# A nanobody on a bacterial prolyl isomerase: what each mutation does at the interface

The target is a peptidyl-prolyl cis-trans isomerase from Actinomycetes, an enzyme class that helps proteins fold by interconverting the two forms of the peptide bond before proline. The binder is a nanobody. Residues in both chains are numbered sequentially along the sequences shown, not by an antibody scheme.

Target sequence: MSRRTASRALIAVALSVSLAACGSDDGADSPDSSPSAAATEVTTDLSEKPEVPASDDPAPDELVIDDVVVGDGAEAVTGSTADVKYVGAFYESGEEFDSSWSGGADETIPVPLGAGRVIPGFEQGIEGMKVGGRRMITIPSDLGYGPEGSPPVIPGDATLVFVMDLVEVTP

Starting design: QVQLVETGGGLVQPGGSLRLSCTASGFNFNVLKMTWYRQAPGKQRELVAVINYNGDTINYTDSVRGRFTISRDNTKNMVYLQMNSLKPEDTAVYYCNVLLLGSWGQGTQVTVSS

Folding the sequences together gives this model.
Amino acid sequence: MSRRTASRALIAVALSVSLAACGSDDGADSPDSSPSAAATEVTTDLSEKPEVPASDDPAPDELVIDDVVVGDGAEAVTGSTADVKYVGAFYESGEEFDSSWSGGADETIPVPLGAGRVIPGFEQGIEGMKVGGRRMITIPSDLGYGPEGSPPVIPGDATLVFVMDLVEVTP
Amino acid sequence: QVQLVETGGGLVQPGGSLRLSCTASGFNFNVLKMTWYRQAPGKQRELVAVINYNGDTINYTDSVRGRFTISRDNTKNMVYLQMNSLKPEDTAVYYCNVLLLGSWGQGTQVTVSS
Repeated sequence: MSRRTASRALIAVALSVSLAACGSDDGADSPDSSPSAAATEVTTDLSEKPEVPASDDPAPDELVIDDVVVGDGAEAVTGSTADVKYVGAFYESGEEFDSSWSGGADETIPVPLGAGRVIPGFEQGIEGMKVGGRRMITIPSDLGYGPEGSPPVIPGDATLVFVMDLVEVTP
Repeated sequence: QVQLVETGGGLVQPGGSLRLSCTASGFNFNVLKMTWYRQAPGKQRELVAVINYNGDTINYTDSVRGRFTISRDNTKNMVYLQMNSLKPEDTAVYYCNVLLLGSWGQGTQVTVSS
């Protein structure tokens, strides 16, 4: 039976809770579904060829998908063929390196999803789109052309941006 | 399915000529730029020639300008590379491609040797 008189401890005045009382912590759960600032600069007029904005932000290391227009039609899924229009550009500069729009506003390319015919980030970015949609897809180099690139057009370690319109899905 | 198949390579003497063909299927190539590349042993793949969708814009790398001619026949989904005045430094495997494709074909070997 040990009797020890509790020594009085000075309670440290930790009133600096007001310093951590950032009143902005209430409702700090922000949704991840907000489009990027760059995606809001892309035209929602599907009759216009989109332009990719330049970005000073650090390039992402994972695939980023931003819906510019959410379509109402059939969904693009693995095993289907997606007819798309696209513009491909470099992330930092926004400079176009390729486009389906060269043949006119109505020209599309068929992309068989899951077939591995195009760079992986392009296929992955189409998955889940609905016909009538426009999507901005930022592709890190490991889902694009990797450290080797496709010189001389695509340098190694390039982060790419595609703006894609889904025109039709064929199961 | 998408396929790009290169043919027409071979062994030729310096100063000779070859015509390469690229047969494309499973794609509407009429809306796309088509490109010839080459890769010499121990070198990186390099651009040789580019032709836009309708054939009215054509670019060549400097080392082949005036000797090589790229052309296309959209009714047959074919792209060609006419190579004249061939030099030993033109020895390479030649590929056609569309930039969006994530893989390369087998290519066709061109060897310029006396």

Everything said here about structure and binding is inferred by computation; none of it has been observed in an experiment.

In the starting model, CDR3 does the central work. Binder Leu100 sits in a greasy pocket formed by target Tyr86, Val118, Phe122 and Phe162, and its backbone pairs with that of target Ile119. Next to it, Leu99 rests against target Phe97 and Val153, and Gly102 pairs backbone to backbone with target Arg117. CDR1 places Val31 and Leu32 along target Glu107, Ile109 and Tyr86, while CDR2 reaches target Ser102 and Gly103 through Tyr53. Each trial below mutates the best design so far, the incumbent.

## Trial 1: Leu99 to Arg, Leu100 to Phe

Together, Leu99 to Arg and Leu100 to Phe are predicted to destabilize the complex with the target, so the incumbent stays. Both residues sit at the heart of CDR3, Leu99 against target Phe97 and Val153 and Leu100 in the greasy pocket. With the mutations, the model no longer settles on a reliable placement, so there are no new contacts to read. A likely factor is the charge that Arg99 brings to a mostly nonpolar spot, though the pair cannot be separated.

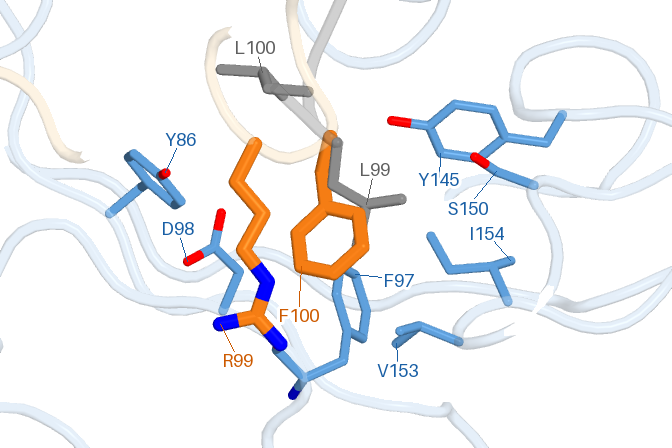
Close-up of Leu99 to Arg and Leu100 to Phe near target Tyr86, Phe97, Tyr145 and Val153, with the old side chains in gray, the new ones in orange and the target's residues in blue. Here and below, any dashes link polar atoms that lie close in one sampled model; the discussion ignores those that don't recur across predictions.

## Trial 2: Asn28 to Ser, Leu99 to Thr

The short version for Asn28 to Ser with Leu99 to Thr: likely worse binding, and the incumbent is kept. Asn28, in CDR1, only grazes target Pro110 beforehand. Leu99 has more to lose: its side chain lies on target Phe97 and Val153, and its backbone hydrogen-bonds to target Tyr145. Again the model gives no dependable pose. Thr is smaller and more polar than Leu, which probably suits this greasy contact less well, but Ser28 may contribute.

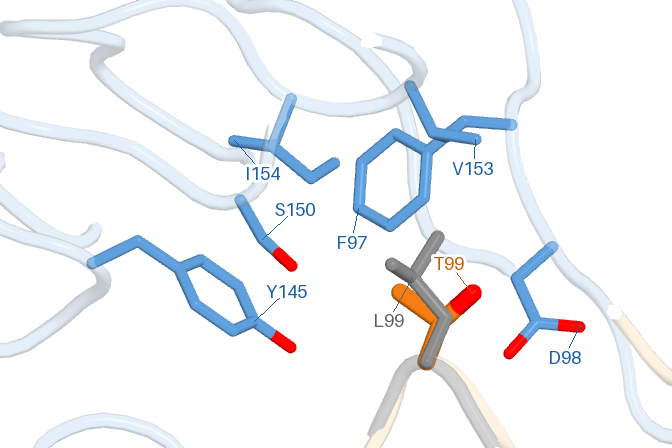
Close-up of Leu99 to Thr near target Phe97, Tyr145 and Val153.

## Trial 3: Val31 to Ile, Leu100 to Asp

Per the model, binding after Val31 to Ile and Leu100 to Asp, relative to the incumbent, moves downward; neither mutation is carried forward. Val31, in CDR1, starts against target Glu107 and Ile109, and Leu100 fills the pocket. No trustworthy arrangement survives the change. The plausible reason is Asp100, which would put a negative charge among target Tyr86, Val118, Phe122 and Phe162. Ile31 is not tested alone.

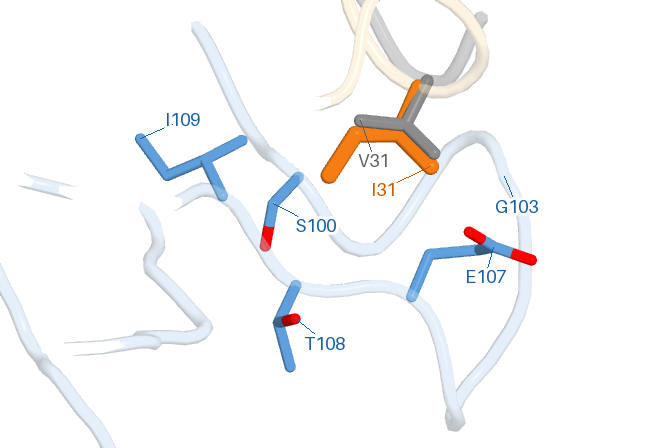
Close-up of Val31 to Ile, laid onto the earlier design's pose, near target Glu107, Thr108 and Ile109.

## Trial 4: Val31 to Ala, Leu101 to Met, Gly102 to Ile

The triple change, Val31 to Ala, Leu101 to Met and Gly102 to Ile, is predicted to stabilize the complex with the target, and becomes the new incumbent. In CDR1, Ala31 keeps its contact with target Glu107 but gives up Ile109. In CDR3, Met101 picks up that same Ile109, while Ile102 keeps the backbone pairing with target Arg117 and adds contact with target Val118 and Ile119. Glycine has no side chain, so the new greasy surface at 102 is a reasonable explanation, but the three mutations share the credit.

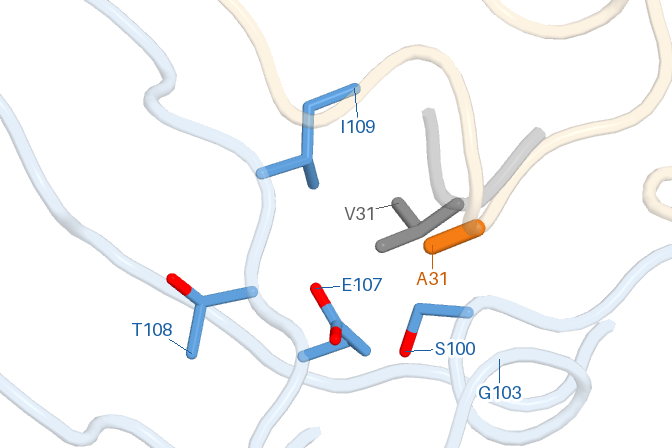
Close-up of Val31 to Ala near target Glu107, Thr108 and Ile109.

## Trial 5: Ser103 to Leu

The short version for Ser103 to Leu: likely worse binding, with the incumbent retained. Ser103 sits at the end of CDR3, where it lies against target Arg117 and pairs with it backbone to backbone. Leu103 still touches Arg117, but the backbone pairing is gone, and binder Leu32 also loses target Ser100. The lost hydrogen bond probably costs more than the larger side chain returns.

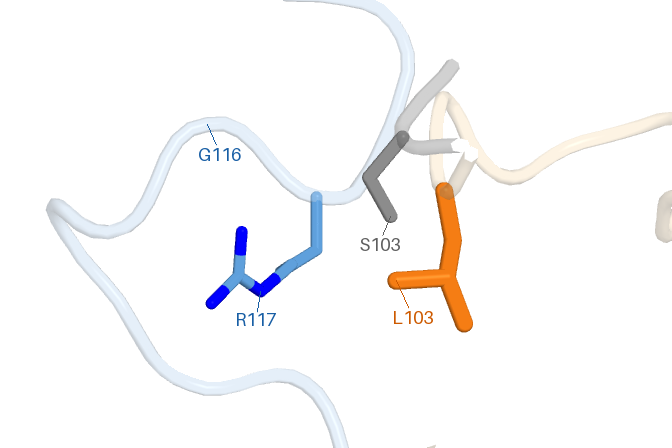
Close-up of Ser103 to Leu near target Gly116 and Arg117.

## Trial 6: Ala31 to Val, Ile102 to Asn

Per the model, binding after Ala31 to Val and Ile102 to Asn, relative to the incumbent, moves sharply downward, so both are dropped. Val31 makes only slight contact with target Glu107 and Thr108. Asn102 keeps its backbone pairing with target Arg117 and its contact with Val118, but loses Ile119. Further away, the side chain of binder Lys33 lets go of the backbone of target Phe97, and Met101 leaves Ile109. Polar Asn is likely a poorer match than Ile for target Val118 and Ile119, though the trial alone cannot assign the blame.

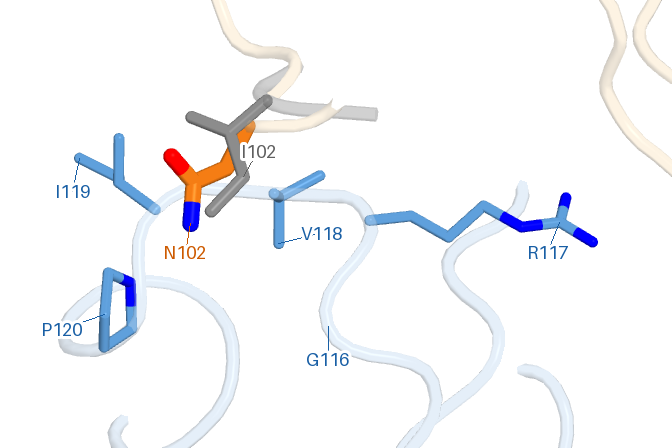
Close-up of Ile102 to Asn near target Arg117, Val118 and Ile119.

## Trial 7: Lys33 to Arg, Val50 to Pro, Ile102 to Leu

Lys33 to Arg, Val50 to Pro and Ile102 to Leu are together predicted to destabilize the complex with the target by a wide margin; the incumbent stands. Arg33, in CDR1, keeps the positive charge but not the hydrogen bond to the backbone of target Phe97. Pro50, in CDR2, has no steady contact, where Val50 had only a marginal one. Leu102 still meets target Val118 and Ile119, yet both it and Ser103 lose their backbone pairing with target Arg117. Those lost hydrogen bonds may explain the drop, whichever mutation causes them.

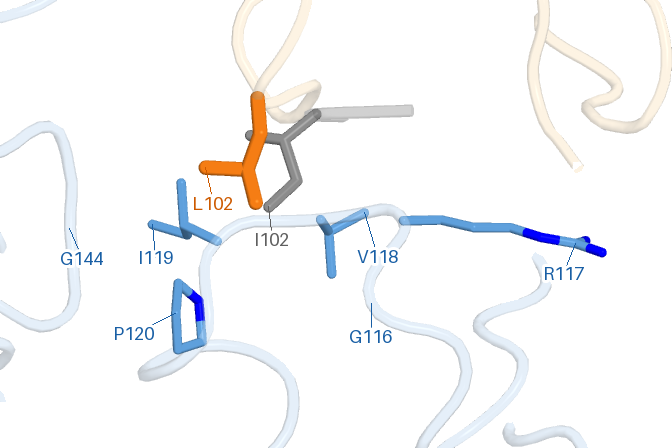
Close-up of Ile102 to Leu near target Arg117, Val118 and Ile119.

## Trial 8: Tyr53 to His

The short version for Tyr53 to His: likely better binding, and His53 joins the incumbent. This CDR2 residue begins with its side chain hydrogen-bonded to the backbone of target Ser102 while resting on Ser102 and Gly103. His53 touches only Ser102. On paper that is a loss, so the contacts do not explain the predicted gain. His is a smaller aromatic that remains polar, and it may simply fit here with less strain.

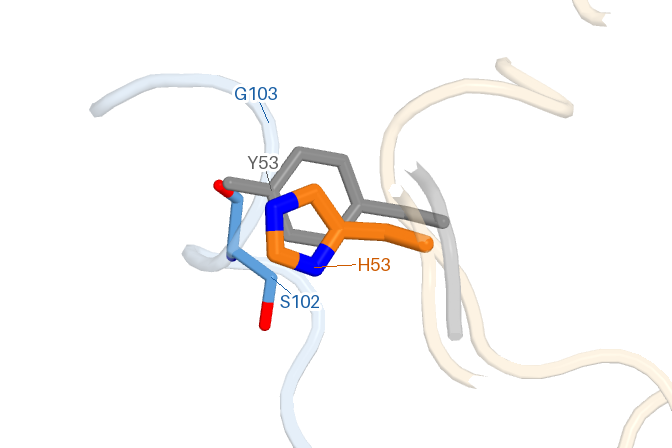
Close-up of Tyr53 to His near target Ser102 and Gly103.

## Trial 9: Asn59 to Ile, Leu100 to Ile

Per the model, binding after Asn59 to Ile and Leu100 to Ile, relative to the incumbent, moves upward, and both are carried forward. At the edge of CDR2, Asn59 merely brushes target Pro152, whereas Ile59 lies firmly against it. In the pocket, Ile100 keeps target Tyr86, Val118, Phe122 and Phe162 and the backbone pairing with Ile119, losing only its side-chain contact with Ile119. Binder Val2 gains target Pro110, while Met101 loses Ile109. Swapping a polar Asn for a greasy side chain beside proline is a sensible source of gain, but Ile100 may matter as much.

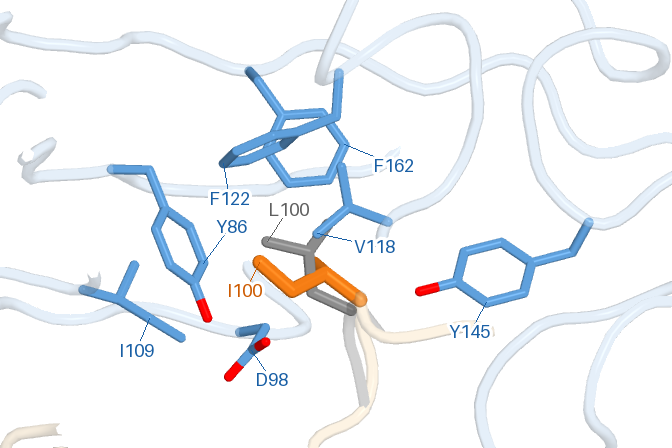
Close-up of Leu100 to Ile near target Tyr86, Val118, Phe122 and Phe162.

## Trial 10: Gly26 to Ser, His53 to Tyr, Ile59 to Leu

Gly26 to Ser, His53 to Tyr and Ile59 to Leu are predicted to destabilize the complex with the target strongly, so the incumbent holds. Ser26, in CDR1, loses a faint contact with target Pro110. Tyr53 regains Gly103 beside Ser102, and Leu59 stays on Pro152. Binder Phe27 and Leu47 even gain greasy contacts. What disappears is polar: the hydrogen bonds from binder Asn28 to target Glu107 and from binder Tyr37 to target Ser150. Their loss is the likeliest reason, but no single mutation can be blamed.

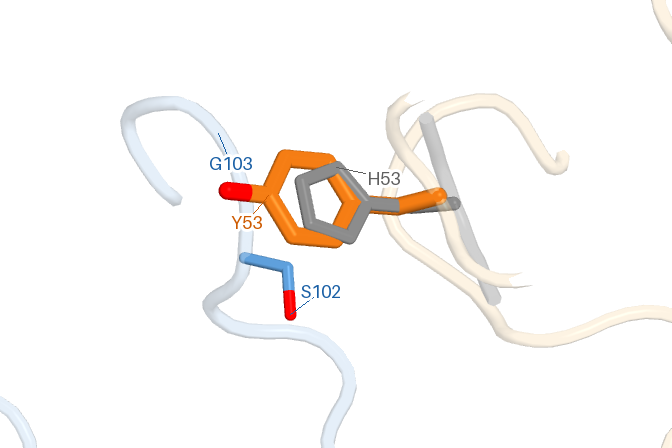
Close-up of His53 to Tyr near target Ser102 and Gly103.

## Trial 11: Leu32 to Ile, Ser103 to Phe

The short version for Leu32 to Ile with Ser103 to Phe: likely no real change, and the incumbent is not replaced. Ile32, in CDR1, keeps target Ser100 but gives up Tyr86. Phe103 retains both its contact and its backbone pairing with target Arg117, and Met101 regains Ile109. The preserved pairing may be why a bulky residue is tolerated at 103 here, although a small gain and a small loss could also be cancelling out.

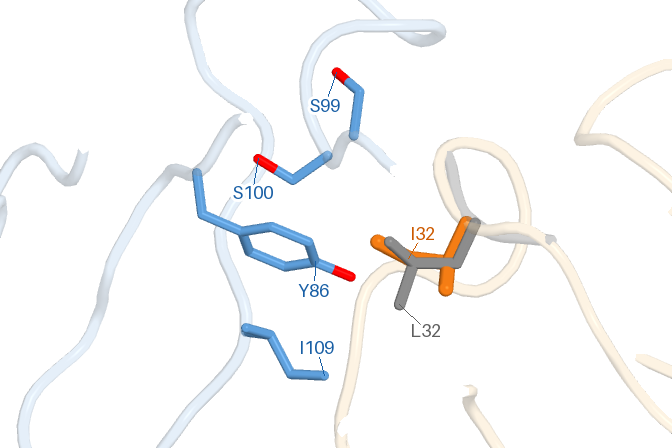
Close-up of Leu32 to Ile near target Tyr86, Ser100 and Ile109.

## Trial 12: Leu99 to Ile, Ile100 to Leu

Per the model, binding after Leu99 to Ile and Ile100 to Leu, relative to the incumbent, moves far downward; the incumbent remains. Ile99 keeps its backbone hydrogen bond to target Tyr145 but loses the side-chain contact with Asp98. Leu100 holds the whole pocket and touches Ile119 as well, so its own contacts do not account for the fall. Binder Tyr37 also loses its hydrogen bond to target Ser150, which may be part of the cost.

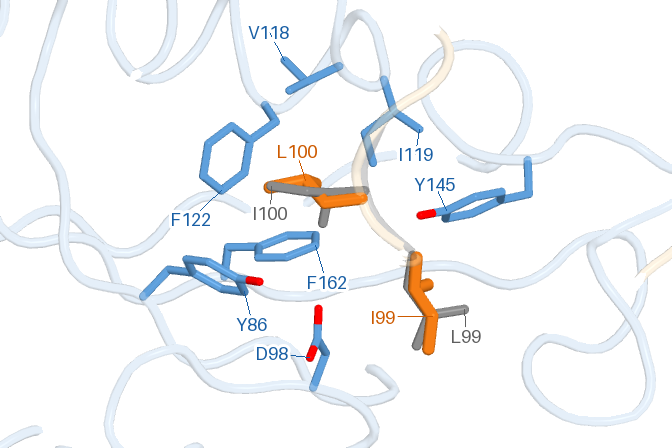
Close-up of Leu99 to Ile and Ile100 to Leu near target Tyr86, Asp98, Phe122 and Phe162.

## Trial 13: Ala31 to Val

Ala31 to Val is predicted to leave the complex with the target essentially unchanged, so Ala31 stays in the incumbent. Val31 adds target Ser100 and Ser102 to its contact with Glu107, and neighbouring Leu32 gains Ile109, but binder Val2 loses Pro110. The modest extra bulk appears to be offset by that loss. Because this mutation is made alone, it also suggests that Val31 was not the main problem in trial 6, with the caution that the incumbent has changed since.

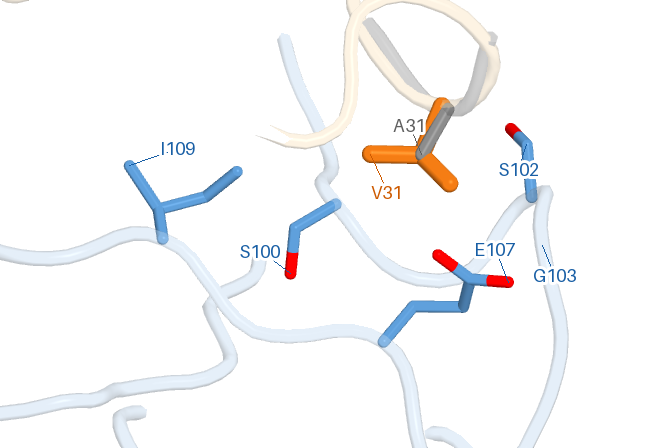
Close-up of Ala31 to Val near target Ser100, Ser102, Glu107 and Ile109.

## Trial 14: Phe27 to Leu, Ile100 to Arg

The short version for Phe27 to Leu with Ile100 to Arg: likely much worse binding, and neither is kept. Phe27, in CDR1, touches target Ile109 and Pro110 only lightly, whereas Ile100 occupies the pocket. The model finds no convincing pose for the pair. The probable culprit is Arg100, a long, charged side chain where target Tyr86, Val118, Phe122 and Phe162 offer a greasy surface.

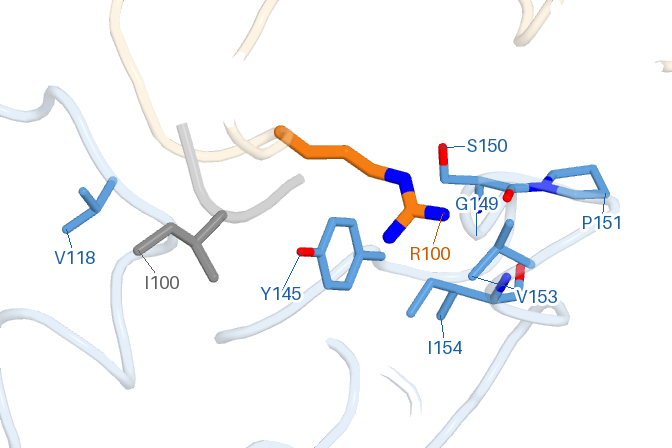
Close-up of Ile100 to Arg, laid onto the earlier design's pose, near target Val118, Tyr145, Ser150 and Val153.

## Trial 15: Phe27 to Ile, Ile102 to Leu

Per the model, binding after Phe27 to Ile and Ile102 to Leu, relative to the incumbent, moves downward, and the incumbent stays. Ile27 sits more firmly on target Ile109. Leu102 keeps its backbone pairing with target Arg117 and its contacts with Arg117, Val118 and Ile119, but drops Gly116. Elsewhere, binder Tyr37 loses its hydrogen bond to target Ser150 and Ile100 moves off Val118. Leu and Ile are equally greasy, so shape is the likelier issue at 102, if that mutation is responsible.

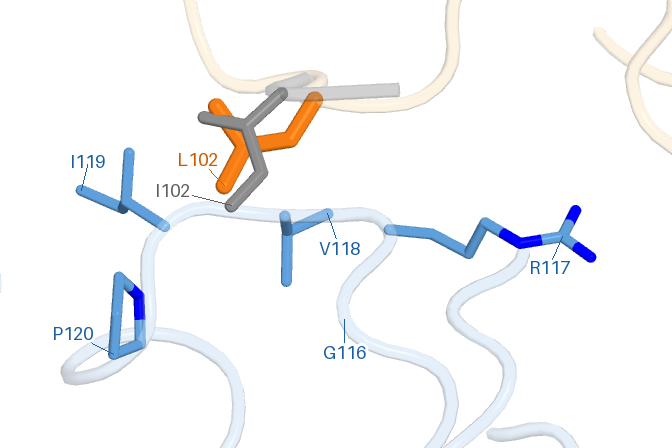
Close-up of Ile102 to Leu near target Gly116, Arg117, Val118 and Ile119.

## Trial 16: Asn28 to Ser, Lys33 to Tyr, Ile100 to Leu

Asn28 to Ser, Lys33 to Tyr and Ile100 to Leu are together predicted to destabilize the complex with the target severely, and the incumbent is unchanged. Ser28 loses the contact and hydrogen bond that Asn28 makes with target Glu107. Tyr33 cannot replace the hydrogen bond from the Lys33 side chain to the backbone of target Phe97, and only skims Asp98 and Ser102. Leu100 stays in the pocket but gives up Tyr86. The two missing CDR1 hydrogen bonds are a likely cause, with the share due to Leu100 unknown.

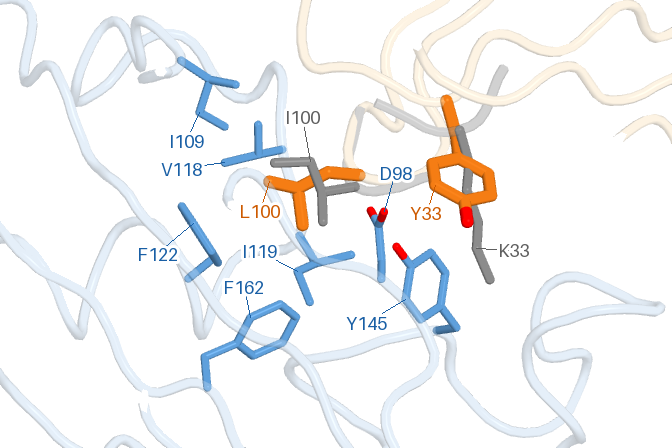
Close-up of Lys33 to Tyr and Ile100 to Leu near target Asp98, Val118, Phe122 and Phe162.

## The final design

The best design is the incumbent from trial 9, predicted to bind far better than the start. It carries Val31 to Ala, Tyr53 to His, Asn59 to Ile, Leu100 to Ile, Leu101 to Met and Gly102 to Ile.

Final design: QVQLVETGGGLVQPGGSLRLSCTASGFNFNALKMTWYRQAPGKQRELVAVINHNGDTIIYTDSVRGRFTISRDNTKNMVYLQMNSLKPEDTAVYYCNVLIMISWGQGTQVTVSS

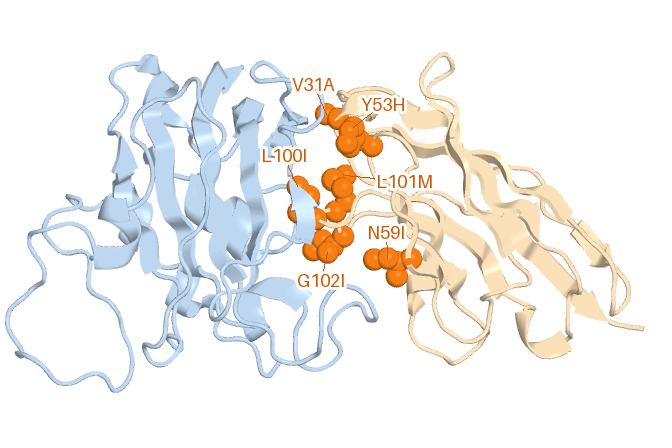
The whole final complex, with the target in pale blue, the binder in pale orange and the side chains that differ from the start as orange spheres.

## What this target wants from a binder

The predictions favor a greasy CDR3 tip held in place by backbone hydrogen bonds. Position 100 needs an uncharged, greasy side chain for the pocket of target Tyr86, Val118, Phe122 and Phe162. Ile looks preferable to Leu, although every comparison included other mutations; Asp and Arg appear only in failed combinations and are best avoided. Position 99 favors Leu, since Arg, Thr and Ile all came with losses, never alone.

Position 102 favors Ile against target Val118 and Ile119, with Asn and Leu both faring worse in company. At 103, keeping the backbone pairing with target Arg117 seems to matter more than side-chain size: Leu alone loses it and is predicted to be worse, while Phe keeps it and is tolerated alongside Ile32. Met101 has only been tried within a winning trio, so its own value is open.

In CDR1, Lys33 and Asn28 look worth keeping for their hydrogen bonds to target Phe97 and Glu107, though their replacements were always tested in groups. Position 31 accepts Ala or Val about equally. In CDR2, His53 has the cleanest support, having been predicted to help on its own, and a greasy Ile59 suits target Pro152. Above all, the predictions advise against placing charge in the pocket or trading away hydrogen bonds for a little more greasy contact.